Interviewer: What surface does the binder cover?

Designer: The target is a glyoxalase-like domain protein from Actinomycetes. An antibody Fv covers tryptophan-bearing strands, an adjoining loop of acidic and hydrophobic residues, and the C-terminal tail. All structures and binding effects here come from computation, not measurement.

Interviewer: Each chain is numbered sequentially. The target is: MTTTAAITLGAFNMEAEHPTVLAAFWAEFLGSTPNGAGGNVYLEPGPGGFGMFITPASGPRPDRQGAHLDLTVAWGTRTAEVARAVALGATHRWDVLDEVPWVQWSTLADPEGNLFCIAEHPPKA

The starting antibody is: VH: QVQLVQSGAEVKKPGASVKVSCKASGYTFLEHGINWMRQAPGQGLEWMGWIFVFQRWIKYADKFQGRVTFTLDTSISTAYMELSRLRSDDTAVYYCARLSVRKNAGGYWGQGTLVTVSS VL: DVVMTQSPLSLPVTLGQPASISCRSSQSLDNSNGSIWLHWYLQKPGQSPQLLIYKVSNRASGVPDRFSGSGSGTDFTLKISRVEAEDVGVYYCMQAQHEEPTFGQGTKLEIK

Predicted complex (target, then binder):
């Protein structure tokens, strides 16, 4: 018997003004399979190993976003993944480069303006 | 034009706290981290830590862990450094800086804030 | 912490002559991706530090070509081919390769 249970991220939950539209972006970007009906969408885990629930918003978007996804891509692929996200409907917002040697990233908005990051880490020497 | 403008000089007694402000202009505040350094009179430079603005990822130098706090007010593009339980050897000029090293970017430092701790 | 050791700590130089400042780190700054985060700053009298050289050998904007940097591993050098009066001040190396950035003690360059 293991004495320690592993905790993994099962799903990230989001409210959306247009859940089907937002889910189409995230499904394509993450390689996830969307399913669901009645205004709710579940994205089955893709290669990244977590799913998403995207449900109708019940009120206006908060003024400040209190949580965001930090998505890791292979070293050297950040720019290409940013371009792919933009082609799918994201908006590039800014890059954080040459600040520290162990990570650099881009911050984007999804089609509904939710901020997320695409980060890459250099291999250790 | 990038500028980091710091608050004015302060005189404090041992045991007090000081809060130094650093107002950024001429660039997108969210794109760069803010670093804090200090320089005691006649001494060299000492890094105190950094904060990345959007993520609020903070690293405090080990020497200052537990005494220093970095905060932000993004509505006015301002970073703050607060140092508590001041000692006489905390007398120094305190700097904020954007230390990124990109093709046309030099490091950009604030003008410095003298904090004098005396009894 | 990575200790940065500069030599000399005091550097009197005759105008027009070359100057060289050494910076040694207690750990290698080599990096598998080719970038070595070793920088040089100049603090002129009464001013904030200003970047001279970044990532070993790249001159910051506006820095004259008489300044050059070199090195790898643990040993780094800043050279000034012909010292001018405006070069007076304290030179610092700084590593940002490892967890906490650290500065050398400074080298005070003076005209003799």
């Amino acid at each position: 018997m293991t004495t320690t249970a592993a905790i993994t991220l099962g799903a990230f939950n989001m409210e959306a003004e247009h859940p089907t539209v937002l889910a189409a972006f995230w499904a394509e970007f993450l390689g996830s399979t969307p399913n669901g009906a009645g205004g709710n969408v579940y994205l089955e885990p893709g290669p990244g190993g977590f799913g998403m629930f995207i449900t109708p918003a019940s009120g206006p978007r908060p003024d400040r976003q209190g949580a965001h996804l930090d998505l890791t891509v292979a070293w050297g692929t950040r720019t290409a993944e940013v371009a792919r996200a933009v082609a799918l409907g994201a908006t590039h917002r800014w890059d954080v480069l040459d600040e520290v040697p162990w990570v650099q990233w881009s911050t984007l908005a999804d089609p509904e303006g939710n901020l997320f990051c695409i980060a890459e880490h250099p291999p250790k020497a | 034009q990038v500028q980091l403008v710091q608050s004015g000089a302060e005189v404090k007694k041992p045991g007090a706290s000081v809060k130094v402000s650093c107002k950024a202009s001429g660039y997108t505040f969210l794109e760069h981290g803010i670093n804090w350094m200090r320089q005691a009179p006649g001494q060299g430079l000492e890094w105190m830590g950094w904060i990345f603005v959007f993520q609020r990822w903070i690293k405090y130098a080990d020497k200052f862990q537990g005494r220093v706090t970095f905060t932000l007010d993004t509505s006015i593009s301002t970073a703050y450094m607060e140092l508590s339980r001041l000692r006489s050897d905390d007398t120094a000029v305190y700097y904020c800086a954007r230390l990124s090293v990109r093709k046309n970017a030099g490091g950009y430092w604030g003008q410095g804030t003298l904090v004098t701790v005396s009894s | 912490d990575v200790v940065m050791t500069q030599s000399p700590l005091s550097l009197p130089v005759t105008l027009g002559q070359p100057a060289s400042i050494s910076c040694r780190s207690s750990q290698s700054l080599d990096n598998s991706n080719g970038s070595i985060w070793l920088h040089w700053y100049l603090q002129k009298p009464g001013q904030s530090p200003q970047l001279l050289i970044y990532k070993v050998s790249n001159r910051a904007s506006g820095v004259p070509d008489r300044f050059s940097g070199s090195g790898s591993g643990t040993d780094f050098t800043l050279k000034i081919s012909r010292v001018e009066a405006e070069d007076v001040g304290v030179y610092y190396c700084m590593q940002a390769q490892h967890e906490e950035p650290t500065f050398g003690q400074g080298t005070k360059l003076e005209i003799k």

Is heavy-chain F54→T + R56→D + W57→H favourable or unfavourable for binding?

Designer: Strongly unfavourable, by prediction. Originally, heavy-chain F54 rests against target H68, W94 and L115, and heavy-chain W57 against target V103 and W105. Shrinking both probably costs more than relieving repulsion between heavy-chain R56 and target R64 could repay, but the mutant cannot be placed reliably.

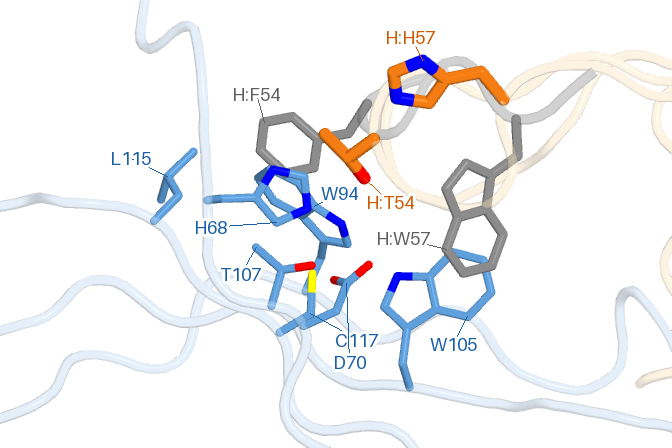
Heavy-chain F54→T + W57→H is overlaid on the earlier pose, old side chains gray and new orange, with target residues including H68, W94 and W105 blue. Each close-up shows one of several predicted models, with close polar atoms joined by dashes; some don't hold up in repeat predictions, and the text doesn't count them.

Interviewer: Does heavy-chain F54→Q + light-chain Q97→Y gain affinity?

Designer: No, predicted affinity falls, so the start remains the working design. The glutamine hydrogen-bonds to target W94 and T107 but gives up H68 and L115, while the tyrosine settles against target P101. Polar bonds seem a poor replacement for the ring's packing, though neither swap is isolated.

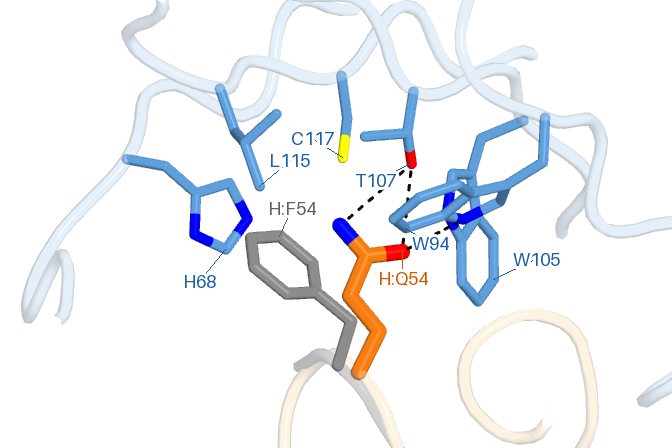
Heavy-chain F54→Q is shown with target H68, W94, T107 and L115.

Interviewer: Does heavy-chain L30→I + light-chain N33→D + W37→F weaken the interaction?

Designer: No, the modelled interaction tightens, and this becomes the working design. Isoleucine keeps target W94, aspartate sits closer against W75, and phenylalanine still covers the D98–P101 loop. Heavy-chain R102 gains a salt bridge to target D98, perhaps offsetting the hydrogen bonds that heavy-chain H32 and G33 lose with target E99.

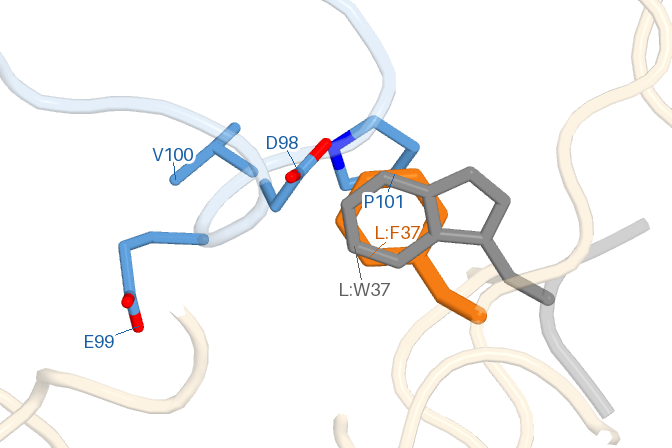
Light-chain W37→F is shown with target D98 through P101.

Interviewer: I need something at least as good as the working design. Does heavy-chain S100→T + light-chain Q97→S clear that bar?

Designer: Yes, it is predicted to surpass it, and both swaps carry forward. The contacts don't explain why. Threonine loses a backbone hydrogen bond to target E99, and light-chain position 97 only grazes target P101 either way.

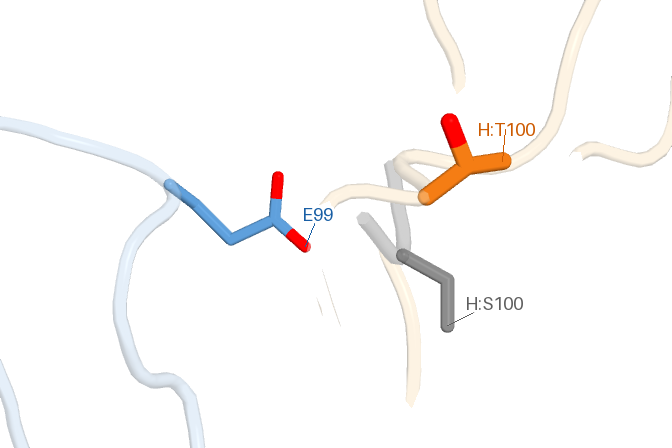
Heavy-chain S100→T is shown with target E99.

Interviewer: Is heavy-chain T100→P + light-chain N31→S + S32→G favourable or unfavourable?

Designer: Highly unfavourable in the model. Light-chain S32 hydrogen-bonds to the backbone of target P123 and leans on A125, whereas glycine, lacking a hydroxyl, merely brushes that tail. The other two positions make faint contact before and after, although proline may also constrain its loop.

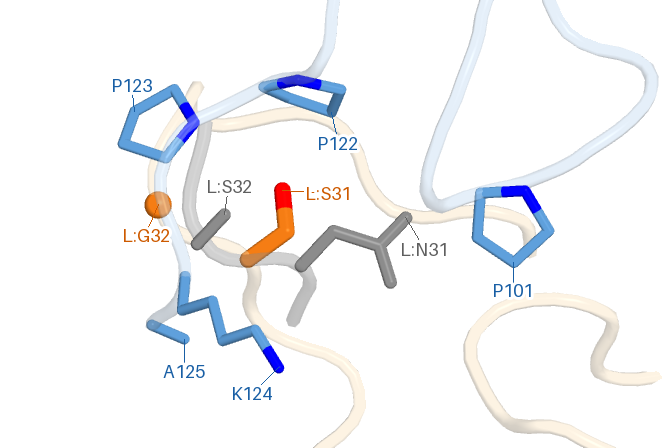
Light-chain S32→G + N31→S appears with target P101 and P122 through A125.

Interviewer: Does heavy-chain W57→L + light-chain S32→I + K55→N raise affinity?

Designer: No, expected affinity drops sharply. Leucine loses the tryptophan's hold on target V100, W102, V103 and W105. Isoleucine touches target P123 without the serine's hydrogen bond, and neutral asparagine forfeits the salt bridge to target D98. The antibody shifts, and any of these losses could contribute.

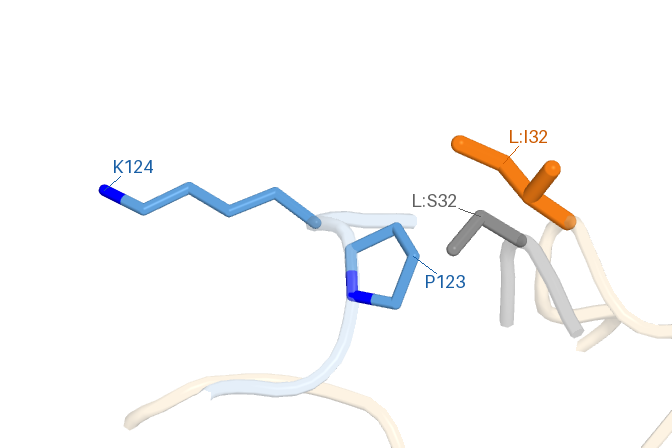
Light-chain S32→I appears with target P123 and K124, the old binder overlaid on the new pose.

Interviewer: Does heavy-chain T100→S + light-chain D33→N + S97→Q loosen binding?

Designer: Yes, predicted binding weakens with these starting residues restored. Serine regains its backbone hydrogen bond to target E99, asparagine keeps W75, and glutamine still skims P101. Elsewhere, light-chain E99 loses contact with target W102, which may matter, but the explanation is thin.

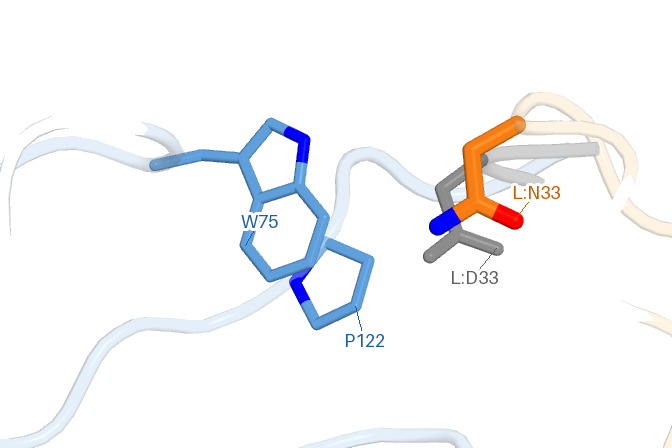
Light-chain D33→N is shown with target W75 and P122.

Interviewer: Does heavy-chain I30→L + light-chain D33→N + F37→W at least match the working design?

Designer: No, it is predicted to fall short. Leucine keeps target W94, asparagine moves from W75 to P122, and tryptophan adds E99. Despite new hydrogen bonds elsewhere, heavy-chain W57 loses target V100 and W102. The bulkier light-chain ring may alter how that loop seats.

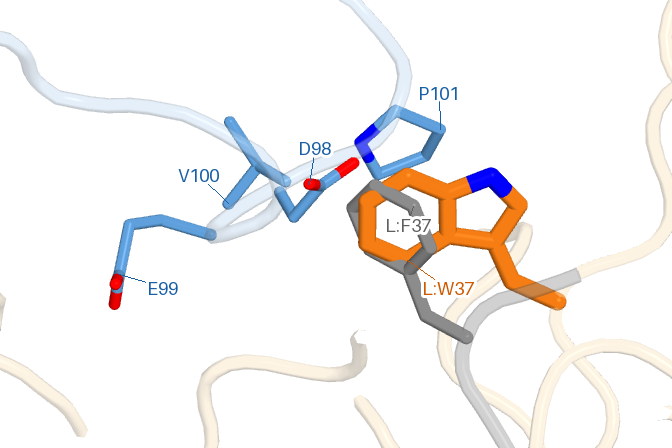
Light-chain F37→W is shown with target D98 through P101.

Interviewer: Would you call heavy-chain F54→N + L99→K + V101→Y favourable or unfavourable?

Designer: Very unfavourable, as computed. Lysine forms a salt bridge with target E99 and tyrosine reaches W94 and V96, but asparagine retains only W94 from the phenylalanine's patch. The antibody repositions, and light-chain S32 releases the target's tail. The new contacts apparently cannot replace the old fit.

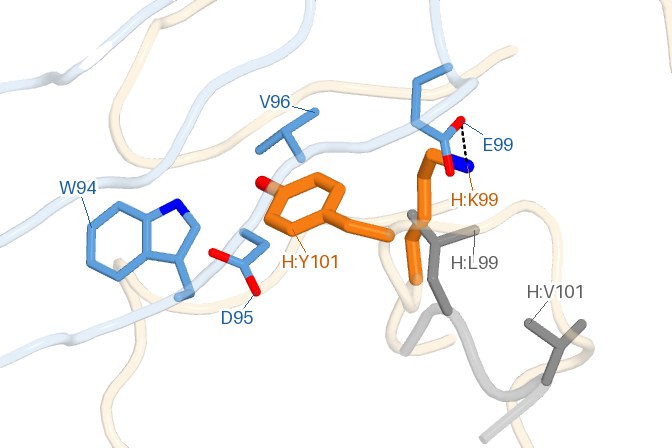
Heavy-chain V101→Y + L99→K appears with target W94, V96 and E99, the old binder overlaid on the new pose.

Interviewer: Is there an affinity gain from heavy-chain V101→N + light-chain S32→F + D33→V?

Designer: No, predicted affinity is about unchanged, so the working design stays. Asparagine keeps a backbone hydrogen bond to target E99. Phenylalanine trades the serine's hydrogen bond for packing against target P101, W102, P122 and K124, while the new valine leaves W75 and bonds backbone to backbone with P123. This looks like another way to hold the tail.

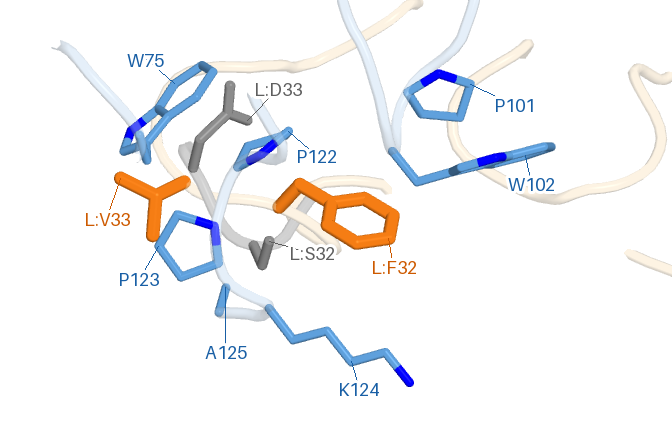
Light-chain S32→F + D33→V appears with target W75, W102 and P122 through A125.

Interviewer: Does light-chain D30→L + S35→K + E99→F weaken the interaction?

Designer: No, it is predicted to tighten, and this mutant becomes the working design. Lysine makes a salt bridge to target D98 where serine had no lasting contact. Phenylalanine replaces glutamate against target W102, which heavy-chain W50 and K59 now also touch. Charge pairing and aromatic packing could both help. Light-chain position 30 stays off the interface.

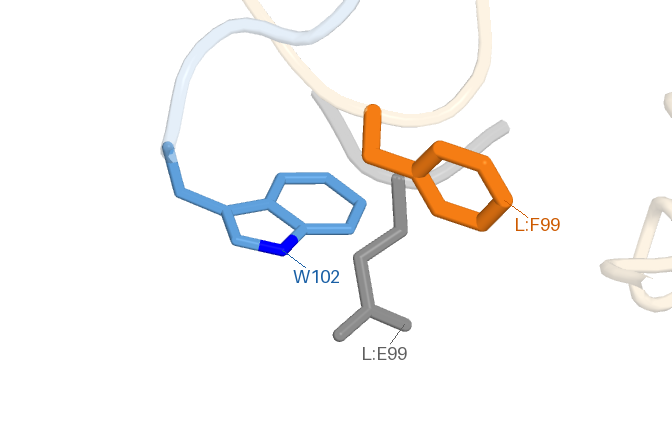
Light-chain E99→F is shown with target W102.

Interviewer: Is heavy-chain G33→A + K103→P + light-chain P101→S at least as good as that?

Designer: Yes, it roughly matches it in the predictions, but isn't adopted. Alanine just grazes target E99, and the other two positions have no consistent contact either way. Heavy-chain K59 and T100 lose their contacts with target W102 and E99 at little apparent cost.

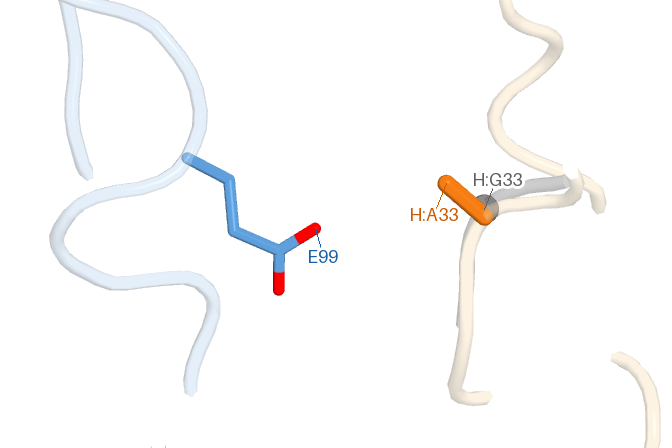
Heavy-chain G33→A is shown with target E99.

Interviewer: Is heavy-chain K103→P + A105→L + light-chain E100→P favourable or unfavourable?

Designer: Neither; it looks neutral in the model, and the working design stands. None of these positions engages the target steadily, before or after. Some packing elsewhere on target C117 and D98 disappears, seemingly without much consequence.

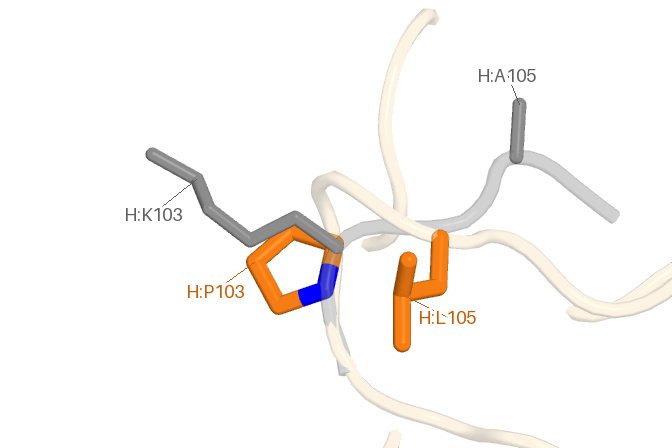
Heavy-chain K103→P + A105→L is shown, with no target residue near enough to draw.

Interviewer: Does heavy-chain Q55→I + W57→F + T100→K improve affinity?

Designer: No, computed affinity is much lower. Isoleucine meets target H68 instead of W105, phenylalanine only brushes W102, and lysine hydrogen-bonds to the backbone of L97 instead of to E99. The whole pose moves. A smaller ring may be unable to span the tryptophan's patch, though the other swaps could share the blame.

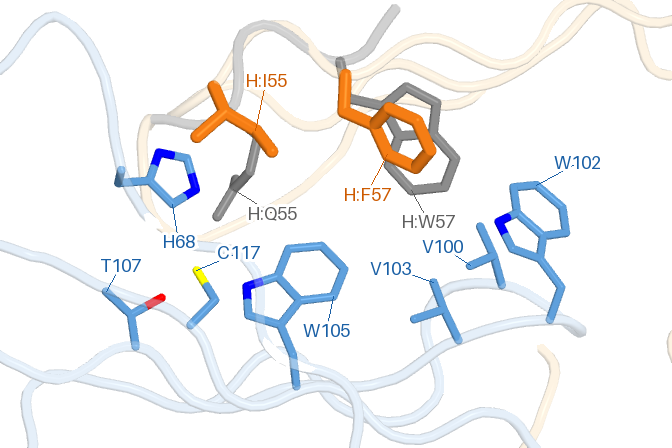
Heavy-chain W57→F + Q55→I appears with target H68, V100, W102, V103 and W105.

Interviewer: Does heavy-chain Q55→A + light-chain S32→E + K55→P weaken binding?

Designer: Yes, severely, according to the prediction. The original side chains supply packing on target W105, a hydrogen bond to P123 and a salt bridge to D98. Losing these would plausibly hurt, but no dependable pose emerges to show the new contacts.

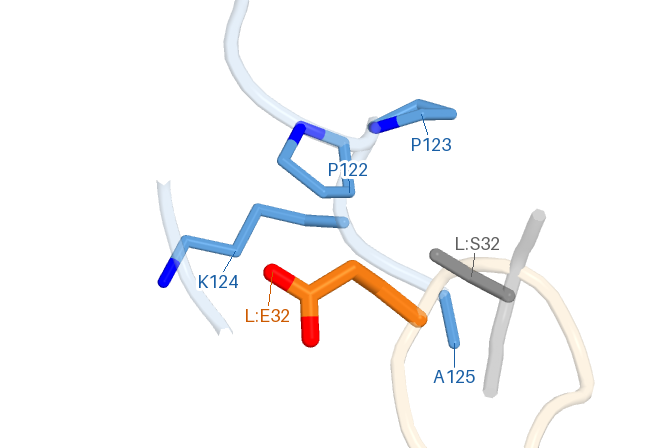
Light-chain S32→E is shown with target P122 through A125.

Interviewer: Which design comes out best overall?

Designer: The one carrying heavy-chain L30→I + S100→T and light-chain D30→L + N33→D + S35→K + W37→F + Q97→S + E99→F. It is predicted to be far better than the start, with a confidently modelled interface. Its sequence is: VH: QVQLVQSGAEVKKPGASVKVSCKASGYTFIEHGINWMRQAPGQGLEWMGWIFVFQRWIKYADKFQGRVTFTLDTSISTAYMELSRLRSDDTAVYYCARLTVRKNAGGYWGQGTLVTVSS VL: DVVMTQSPLSLPVTLGQPASISCRSSQSLLNSDGKIFLHWYLQKPGQSPQLLIYKVSNRASGVPDRFSGSGSGTDFTLKISRVEAEDVGVYYCMQASHFEPTFGQGTKLEIK

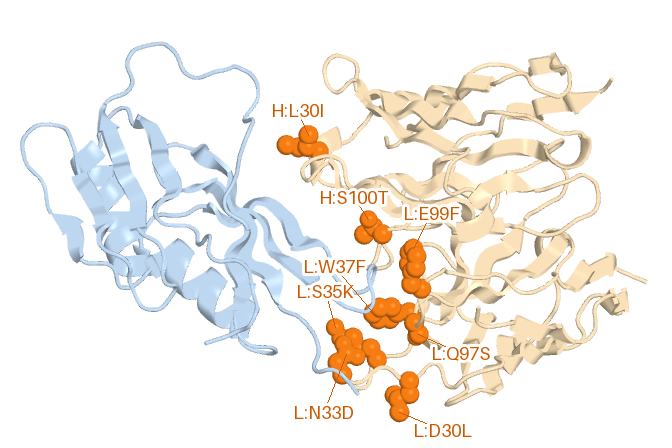
The final complex shows the target in pale blue, the binder in pale orange and side chains that differ from the start as orange spheres.

Interviewer: So what does this target want from a binder?

Designer: The swaps come in groups, so individual preferences are inferences. The predictions favour an aromatic core: heavy-chain F54 against target H68, W94 and L115, and heavy-chain W57 across target V100, W102, V103 and W105, supported by heavy-chain W50 and F52. Light-chain F37 and F99 extend that packing to target P101 and W102.

Around this core, they favour positive side chains at light-chain positions 35 and 55, facing target D98. They also favour a grip on the target's tail, through the hydroxyl of light-chain S32 or through replacement packing and backbone bonds. What they disfavour is making heavy-chain F54 or W57 smaller or more polar, removing the charge of light-chain K55, or letting go of the tail, even when new polar contacts appear elsewhere.